# Side-chain replacements at an antibody interface with Prp

The target was the ribosomal processing cysteine protease Prp of Mycoplasma genitalium: MIKINISQNFLVAKGHALFAEKGKDIVCAAISGIIFGGVAWFEPDKIEFTENKLVPSIALKLIDPTPNVAVAFSVITVQLKAIANSYPNHIVINEESYE

The starting binder was an antibody Fv: VH: EVQLVESGGGLVQPGGSLRLSCAASGFTISDYEMNWVRQAPGKGLEWVGEILSKAFFYTTHYAESVKGRFTISRDDSKNSLYLQMNSLKTEDTAVYYCAREPDDEGKDEDEKIEMGPWGQGTTVTVSS VL: DIVMTQTPLSLSVTPGQPASISCKSSQSLVYSDGKSSLNWVLQKPGQSPQRLIYEASKRFSGVPDRFSGSGSGTDFTLKISRVEAEDVGVYYCMQSYGDPTFGQGTKLEIK

In silico complex, binder last:
Amino acid sequence: MIKINISQNFLVAKGHALFAEKGKDIVCAAISGIIFGGVAWFEPDKIEFTENKLVPSIALKLIDPTPNVAVAFSVITVQLKAIANSYPNHIVINEESYE
Amino acid sequence: EVQLVESGGGLVQPGGSLRLSCAASGFTISDYEMNWVRQAPGKGLEWVGEILSKAFFYTTHYAESVKGRFTISRDDSKNSLYLQMNSLKTEDTAVYYCAREPDDEGKDEDEKIEMGPWGQGTTVTVSS
Amino acid sequence: DIVMTQTPLSLSVTPGQPASISCKSSQSLVYSDGKSSLNWVLQKPGQSPQRLIYEASKRFSGVPDRFSGSGSGTDFTLKISRVEAEDVGVYYCMQSYGDPTFGQGTKLEIK
Repeated sequence: MIKINISQNFLVAKGHALFAEKGKDIVCAAISGIIFGGVAWFEPDKIEFTENKLVPSIALKLIDPTPNVAVAFSVITVQLKAIANSYPNHIVINEESYE
Repeated sequence: EVQLVESGGGLVQPGGSLRLSCAASGFTISDYEMNWVRQAPGKGLEWVGEILSKAFFYTTHYAESVKGRFTISRDDSKNSLYLQMNSLKTEDTAVYYCAREPDDEGKDEDEKIEMGPWGQGTTVTVSS
Repeated sequence: DIVMTQTPLSLSVTPGQPASISCKSSQSLVYSDGKSSLNWVLQKPGQSPQRLIYEASKRFSGVPDRFSGSGSGTDFTLKISRVEAEDVGVYYCMQSYGDPTFGQGTKLEIK
């Protein structure tokens, strides 16, 4: 089970499948590809990206996002939601209202 | 020395509310994932929920049995963790513990192993 | 939820003798790196729980080497090579693969 929390400017994902063994879990491969592939698009000064491989989790935060950075983030979150909708027993998404 | 001290337990009627506190000393609570775990009388341990560190935006997760009724929060200025319990049921009767998870990213395994204890617990009794 | 089943639920041991506790999970706990997300916890009488073993076989700091964990996947074992009086209490296995769940506990007593 991967737990994903999405807000307007940040994303947190927790679960052992974030660092899934290659070829063993199609859902894990999809989620990892969306998150780590998407993170690679941003310039380092536009985001804050934190990993904890021991309590397997990641956090992605946008830093003063421009419109195109916000759009790139929304593409990531839309894709995560699409996968979660197809695999509700593997992924839980919680959307948090950002004040 | 790492210490966790729970407080705020007591007797409450079904449908009532109660707020538990967990005071941390010897470490900065916002740097660690924290958990609430409970133990019903004569029963085993049951996970209640977690709150991730500041680096993970204090994200919270709950056991299904308490989701929608319990809320984990913290006050970093007081180095304290809270469990707000609403709509209490008799099956919520338990000793409640707070516990720190290891969160030493990139550190040696030996440093990961040196966790503080769980707290002593605080007792919540839900009955008519 | 992942169900954790411990056997035995109670164990009475002569001091200096070995003890063994079994834990079975309702699904595999194998992590993508080949590690199993299984922990062992001890609750001594009148005390709060304390951690003993993580990743099925690794001891937490300060845990005596007479405690050893083994197993992978769904079947796990905690062994105490030589039980001492201070080892009395209730032992729980706990999985952290999903939302944490605990076994029923095994009460260890001295004969």

All structures and binding outcomes described here were computed, and none came from an assay. Binder residues carry H: or L: for the heavy or light chain, numbered sequentially along each, while target residues have no prefix.

The site comprised a strand surface bearing K3 and K14 alongside hydrophobic F10, V12 and A59, together with helical H16 and F19 and a loop containing L54 and V55. Initially, H:E33, H:E50 and L:D99 formed salt bridges with the lysines, H:F56 and H:F57 covered the hydrophobic patch, and L:Y31 and L:Y97 lay against H16. Each variant was built on and compared with the best design so far, termed the reference.

## The lysines and the adjoining strands

With H:E50D/L:S32Y applied, predicted binding persisted essentially unchanged, and the starting design remained the reference. The shorter H:D50 kept the salt bridge to K14 but no longer reached K3. L:Y32 exchanged the serine's hydrogen bond to the F19 backbone for packing on F19 and K53. New backbone hydrogen bonds, from H:P102 to N52 and L:V30 to H16, may have helped offset these losses.

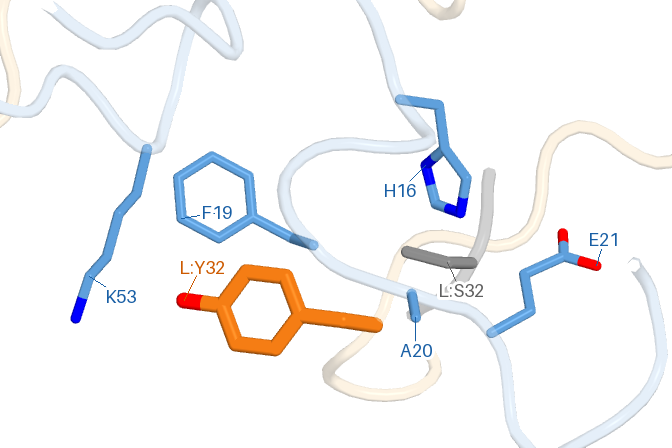
L:S32Y near target F19, A20 and K53, with the old side chain gray, the new one orange and target residues blue. Throughout, dashed lines are the polar contacts of just the one model drawn; some don't hold up in repeat predictions, and the text doesn't count them.

H:T59F/H:P102V/L:D99Q made the binder a far worse one in prediction and was discarded. H:T59 had rested on N5, H:P102 had grazed V55, and L:D99 had paired with K3. The variant could not be placed reliably, so crowding by phenylalanine and loss of the charge facing K3 were only possible explanations.

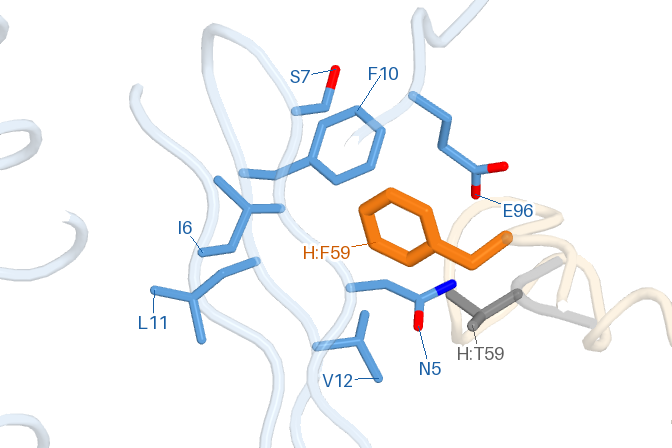
H:T59F beside target N5, F10 and V12.

The computed affinity of H:F57N/H:D103G/H:G116V/L:P100T seemed about equal to that of the reference, which was retained. H:N57 touched only F10, whereas the ring had also reached V12, A59 and K61, and H:G103 lost the hydrogen bond to N52. The other replaced positions made no lasting contact. New contacts from H:E33 to V55 and between the L:S32 and F19 backbones may have compensated.

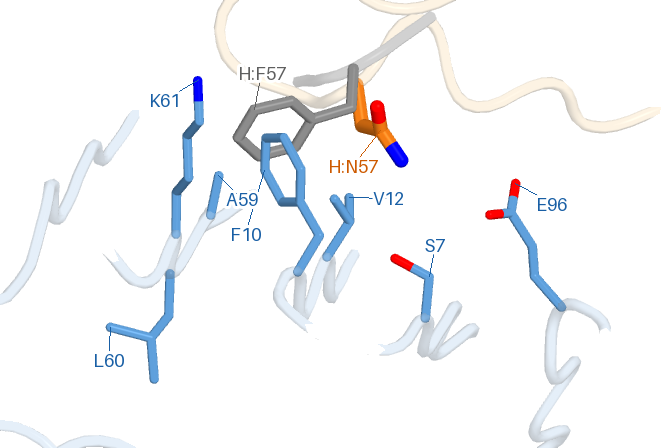
H:F57N facing target F10, V12, A59 and K61.

Introducing H:L52Y/H:F57Y/H:D104W/L:Y97H sharply lowered predicted binding, and the reference stood. The heavy-chain replacements added bulk near V12 and K14, the F10 patch and L54, while L:Y97H altered a ring resting on H16. Without a dependable model of the complex, the loss could not be traced.

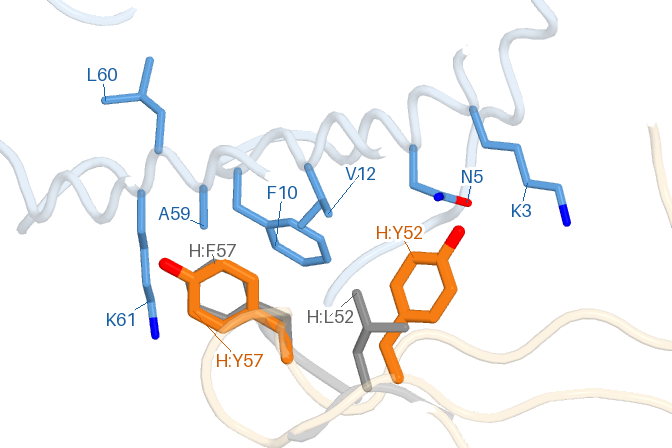
H:F57Y and H:L52Y near target F10, V12, A59 and K61.

## K14, H16 and the F10 patch

In the H:E33F/L:Y31H variant, predicted recognition of the target was better, and it became the reference. H:F33 gave up a salt bridge with K14 to pack on that lysine and V55, while H:E101 took up a bridge to K14 and H:P102 settled against V55. L:H31 lay on H16 as the tyrosine had. Added nonpolar contact with charge pairing preserved was a plausible cause, although neither replacement was tested alone.

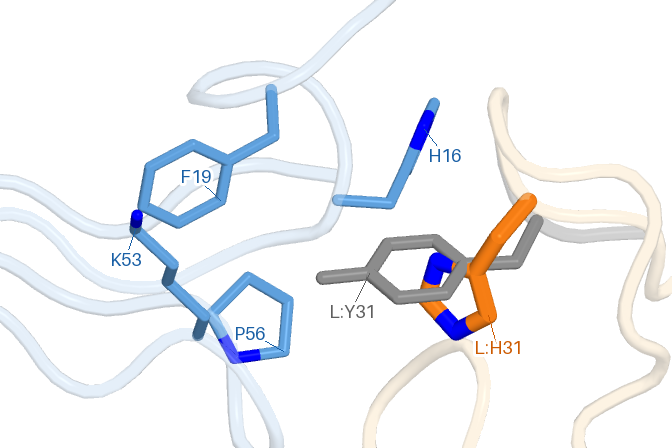
L:Y31H beside target H16 and F19.

The net effect of H:F33E/H:F57V/L:H31A/L:E55M was to reduce modelled binding, so it was set aside. H:E33 regained its bridge to K14, but H:E101 lost its own, H:L52 left K14, and H:H61 lost its hydrogen bond to N5. H:V57 kept the ring's partners except A59, L:A31 still met H16, and L:M55 reached L54. The losses along the strands may have outweighed the new packing.

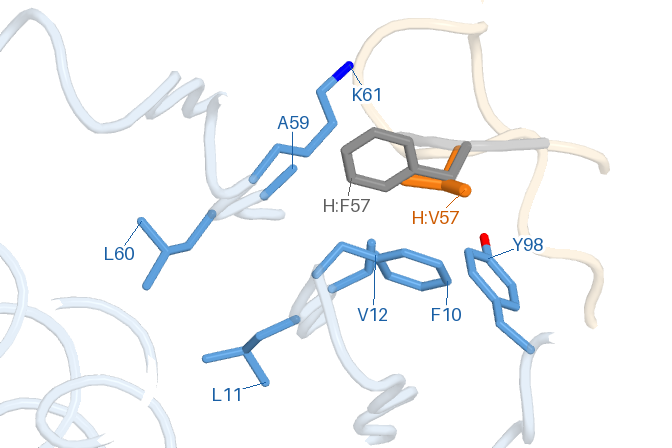
H:F57V among target F10, V12, A59 and K61.

When H:F57I/H:D103L/H:D104T was applied, expected binding stayed about level, leaving the reference in place. H:I57 covered F10 and V12 but not A59 or K61, and H:L103 remained peripheral. H:T104 preserved a hydrogen bond to the K53 backbone and added one to N52. Extra CDR-H2 packing on T50, E51 and V12 apparently balanced the loss of the H:E101 bridge and of L:Y97 contact with H16.

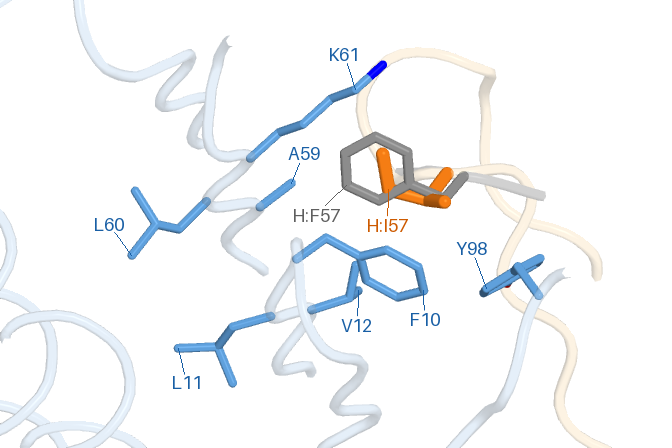
H:F57I near target F10, V12, A59 and K61.

H:F57V/H:E105Q/L:H31A made the Fv bind slightly better in the model and was carried forward. Valine, compact and hydrophobic, retained F10, V12 and K61, while H:A55, H:F56 and H:T59 gained packing on T50, E51 and V12, respectively. H:Q105 lost a glancing contact with E51, and L:A31 only brushed H16. Closer seating of CDR-H2, or removal of a negative charge near E51, may have helped. Since H:F57V and L:H31A had also appeared in a poorer variant, neither could be called beneficial in itself.

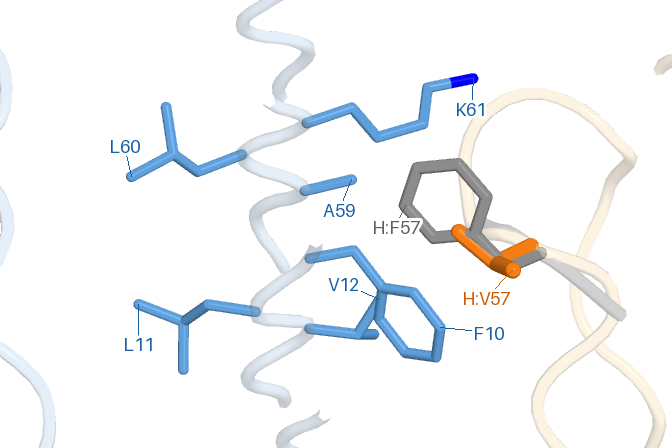
H:F57V against target F10, V12 and K61.

The predicted affinity of H:F33E/H:E101I/L:E55M/L:S96T appeared slightly higher, making it the new reference. H:F33 had packed on N52, V55 and S57; glutamate kept V55 and restored the K14 salt bridge. H:I101 lost contact with V55, L:M55 made no steady contact, and L:T96 remained marginal to H16. Elsewhere, H:H61 gained K14, and H:Q105 packed on V55 and hydrogen-bonded through its backbone to N52. These gains perhaps just exceeded the packing lost by H:L52, H:A55 and H:P102.

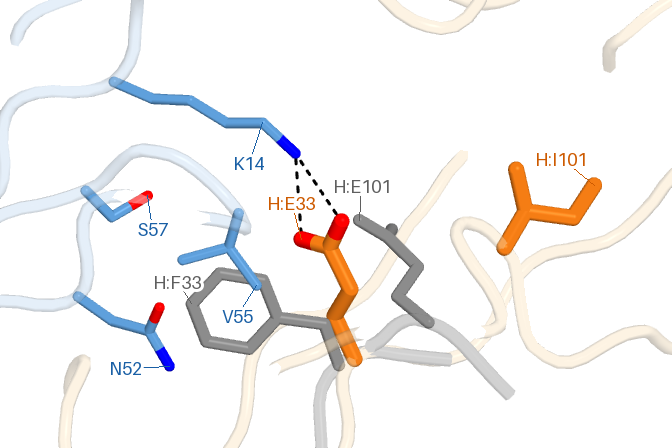
H:F33E and H:E101I near target K14, N52, V55 and S57.

## The L54 loop and its surroundings

Introducing H:T59L/H:P102F/H:D104V/L:A31N greatly lowered computed binding, and the variant was dropped. H:L59 kept the threonine's partners, N5 and V12, and H:F102 gained packing on L54 and V55, but H:V104 and L:N31 only skimmed the target. H:E33 lost its bridge to K14, H:E50 its packing there, and H:F56 its contact with N52. Hydrophobic contact on the loop seemingly could not replace these strand interactions.

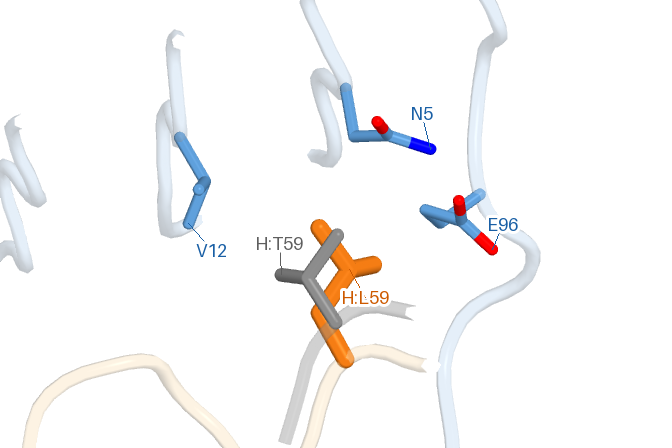
H:T59L beside target N5, V12 and E96.

In the H:L52I/H:D104I/H:G106R/L:S32I variant, modelled recognition was far poorer, and the reference was kept. H:I104 packed on L54, which the aspartate had only grazed, and L:I32 remained on F19. H:I52 stayed marginal, and H:R106 found no stable partner. H:E50 and H:H61 lost packing on K14, and H:F56 left N52, again suggesting that contact with the loop had come at the expense of the strands.

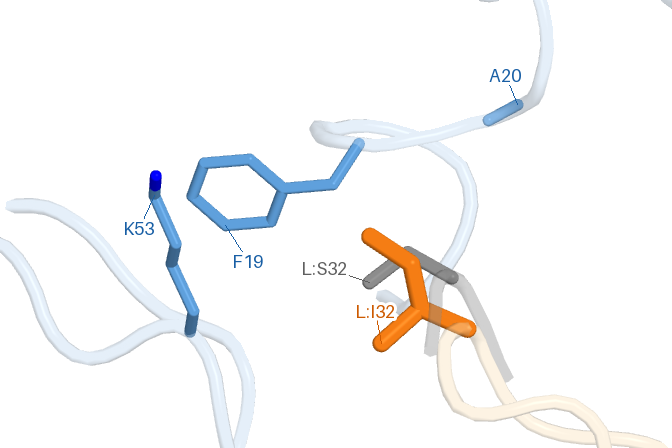
L:S32I near target F19, A20 and K53.

## CDR-H2 and the strand surface

With H:F56Y/H:V57I/H:T59Y applied, binding was predicted to weaken greatly, and the variant was rejected. No reliable bound arrangement emerged. H:F56 had lain across T50, E51, N52, S57, I58 and A59, where an added hydroxyl might fit poorly, and tyrosine might crowd the H:T59 site on N5 and V12. H:I57, tolerated earlier, was a less likely cause.

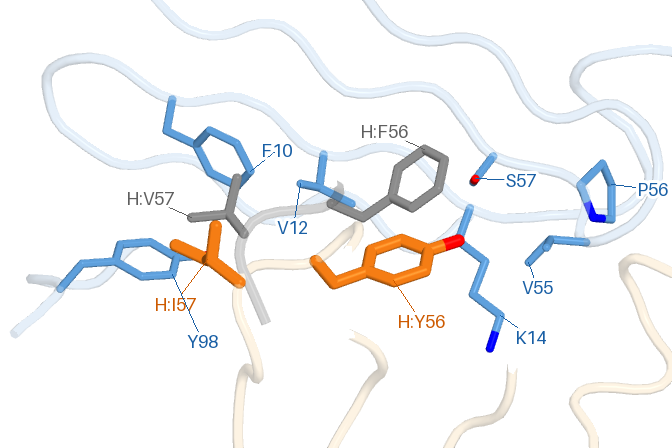
H:F56Y and H:V57I with target F10, V12, K14 and S57.

H:K54D/H:A55F/H:V57D/L:D33M made predicted binding far worse and was not retained. H:V57 had packed on F10, V12 and K61, whereas the other replaced residues had scarcely met the target. Burying a carboxylate on a hydrophobic patch is generally costly, but the uncertain placement of this variant left that explanation unconfirmed.

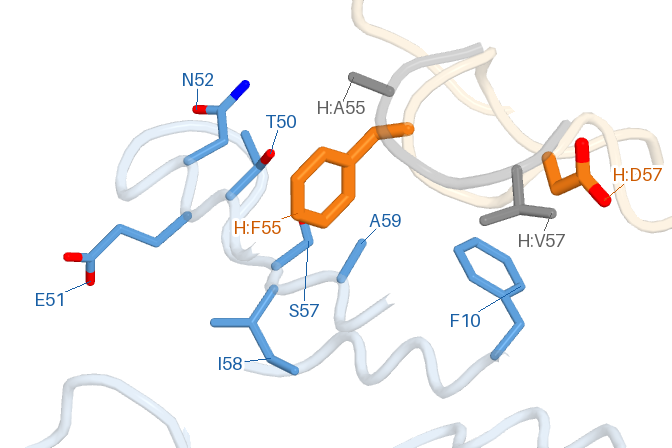
H:A55F and H:V57D near target F10, T50 and A59.

The expected affinity of H:F56L/L:Y97V was far below that of the reference, which stood. The binder shifted on the target. H:L56 touched V12, S57 and I58 but lost T50, E51, N52 and A59, and L:V97 met L18 where tyrosine had met H16. Although H:D104 now engaged H16, the smaller aliphatic side chains seemed unable to hold the original arrangement.

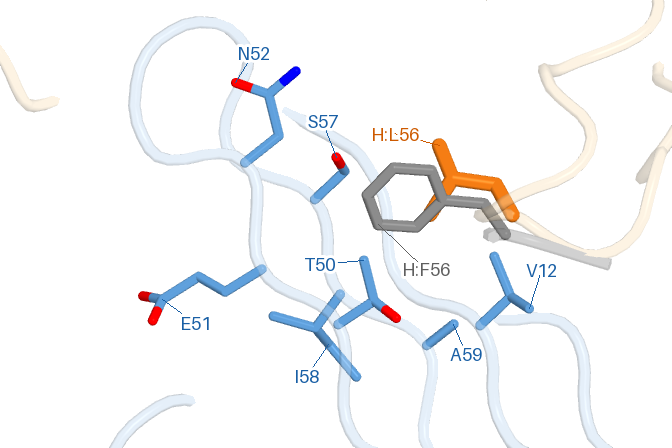
H:F56L among target V12, T50, N52, S57 and I58.

Introducing H:V57R/H:I101E/L:S37A lowered modelled binding severely, and these replacements were abandoned. H:R57 kept only F10, losing V12 and K61, while H:T59 left V12 and H:H61 left K14. H:E101 and L:A37, like their predecessors, made little or no contact. A long cation on a hydrophobic patch beside K61 was the likeliest liability, though it was not isolated.

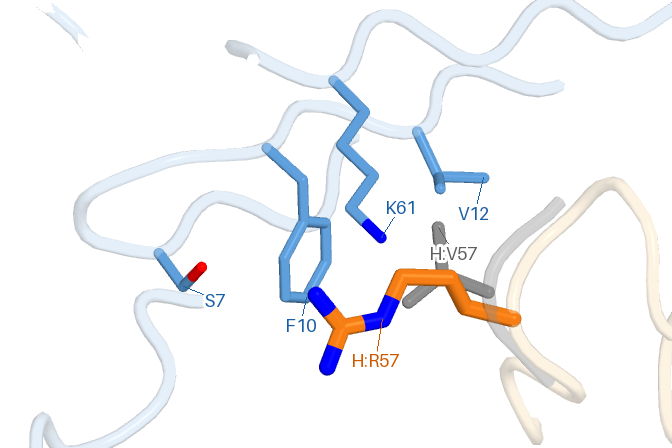
H:V57R facing target F10, V12 and K61.

In the H:L52Q/H:F56W variant, computed recognition was much poorer, and the reference was unchanged. The complex was too uncertain for new contacts to be read. Tryptophan may have been too large for the phenylalanine's site, or glutamine too polar for the leucine's place near V12, K14 and S57.

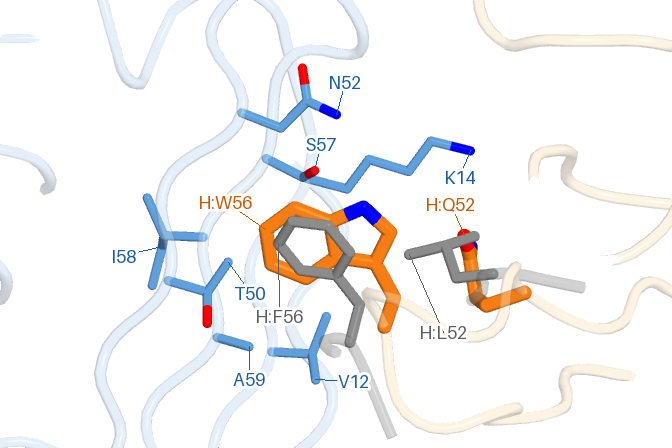
H:F56W and H:L52Q near target V12, K14, N52 and S57.

What H:F56V/L:T96K/L:Y97T did, in essence, was greatly reduce predicted binding, and it was discarded. It removed rings from the strand surface and from H16, and put a positive charge at a position bordering H16. No trustworthy structure was obtained to distinguish these effects.

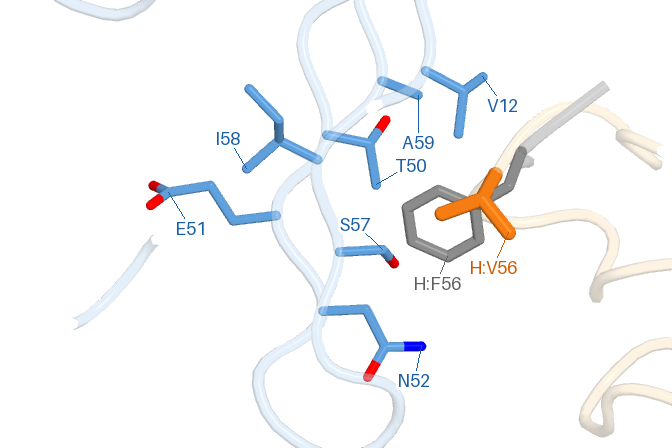
H:F56V beside target T50, N52, S57 and A59.

## The interface as a whole

The best design was the reference established by H:F33E/H:E101I/L:E55M/L:S96T: VH: EVQLVESGGGLVQPGGSLRLSCAASGFTISDYEMNWVRQAPGKGLEWVGEILSKAFVYTTHYAESVKGRFTISRDDSKNSLYLQMNSLKTEDTAVYYCARIPDDQGKDEDEKIEMGPWGQGTTVTVSS VL: DIVMTQTPLSLSVTPGQPASISCKSSQSLVASDGKSSLNWVLQKPGQSPQRLIYMASKRFSGVPDRFSGSGSGTDFTLKISRVEAEDVGVYYCMQTYGDPTFGQGTKLEIK

It differed from the start by H:F57V/H:E101I/H:E105Q/L:Y31A/L:E55M/L:S96T, with H:E33 restored. It was predicted to bind far better than the starting Fv, through a confidently modelled interface.

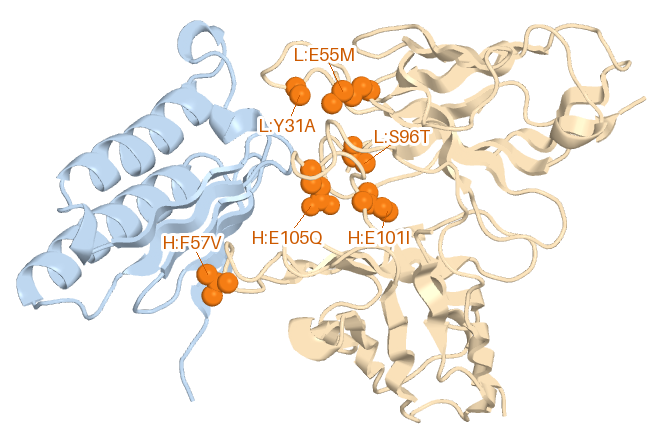
The final complex, with the target pale blue, the binder pale orange and side chains differing from the start as orange spheres.

The predictions favored acidic side chains facing K3 and K14, supplied by H:E33, H:E50 and L:D99, with H:H61 packed alongside. Phenylalanine also served at H:33, in a variant where H:E101 paired with K14. On the strands they favored phenylalanine at H:56, a compact uncharged residue such as valine at H:57, and threonine at H:59. At the margins, L:Y97 and a residue as small as L:A31 covered H16, while H:Q105 met N52 and V55.

Every variant that replaced H:L52, H:F56, H:T59 or L:Y97, or put a charge at H:57, was predicted to bind far worse, although each carried other replacements too. The predictions therefore favored avoiding those changes, along with added hydrophobic contact on L54 that came at the cost of interactions with K14.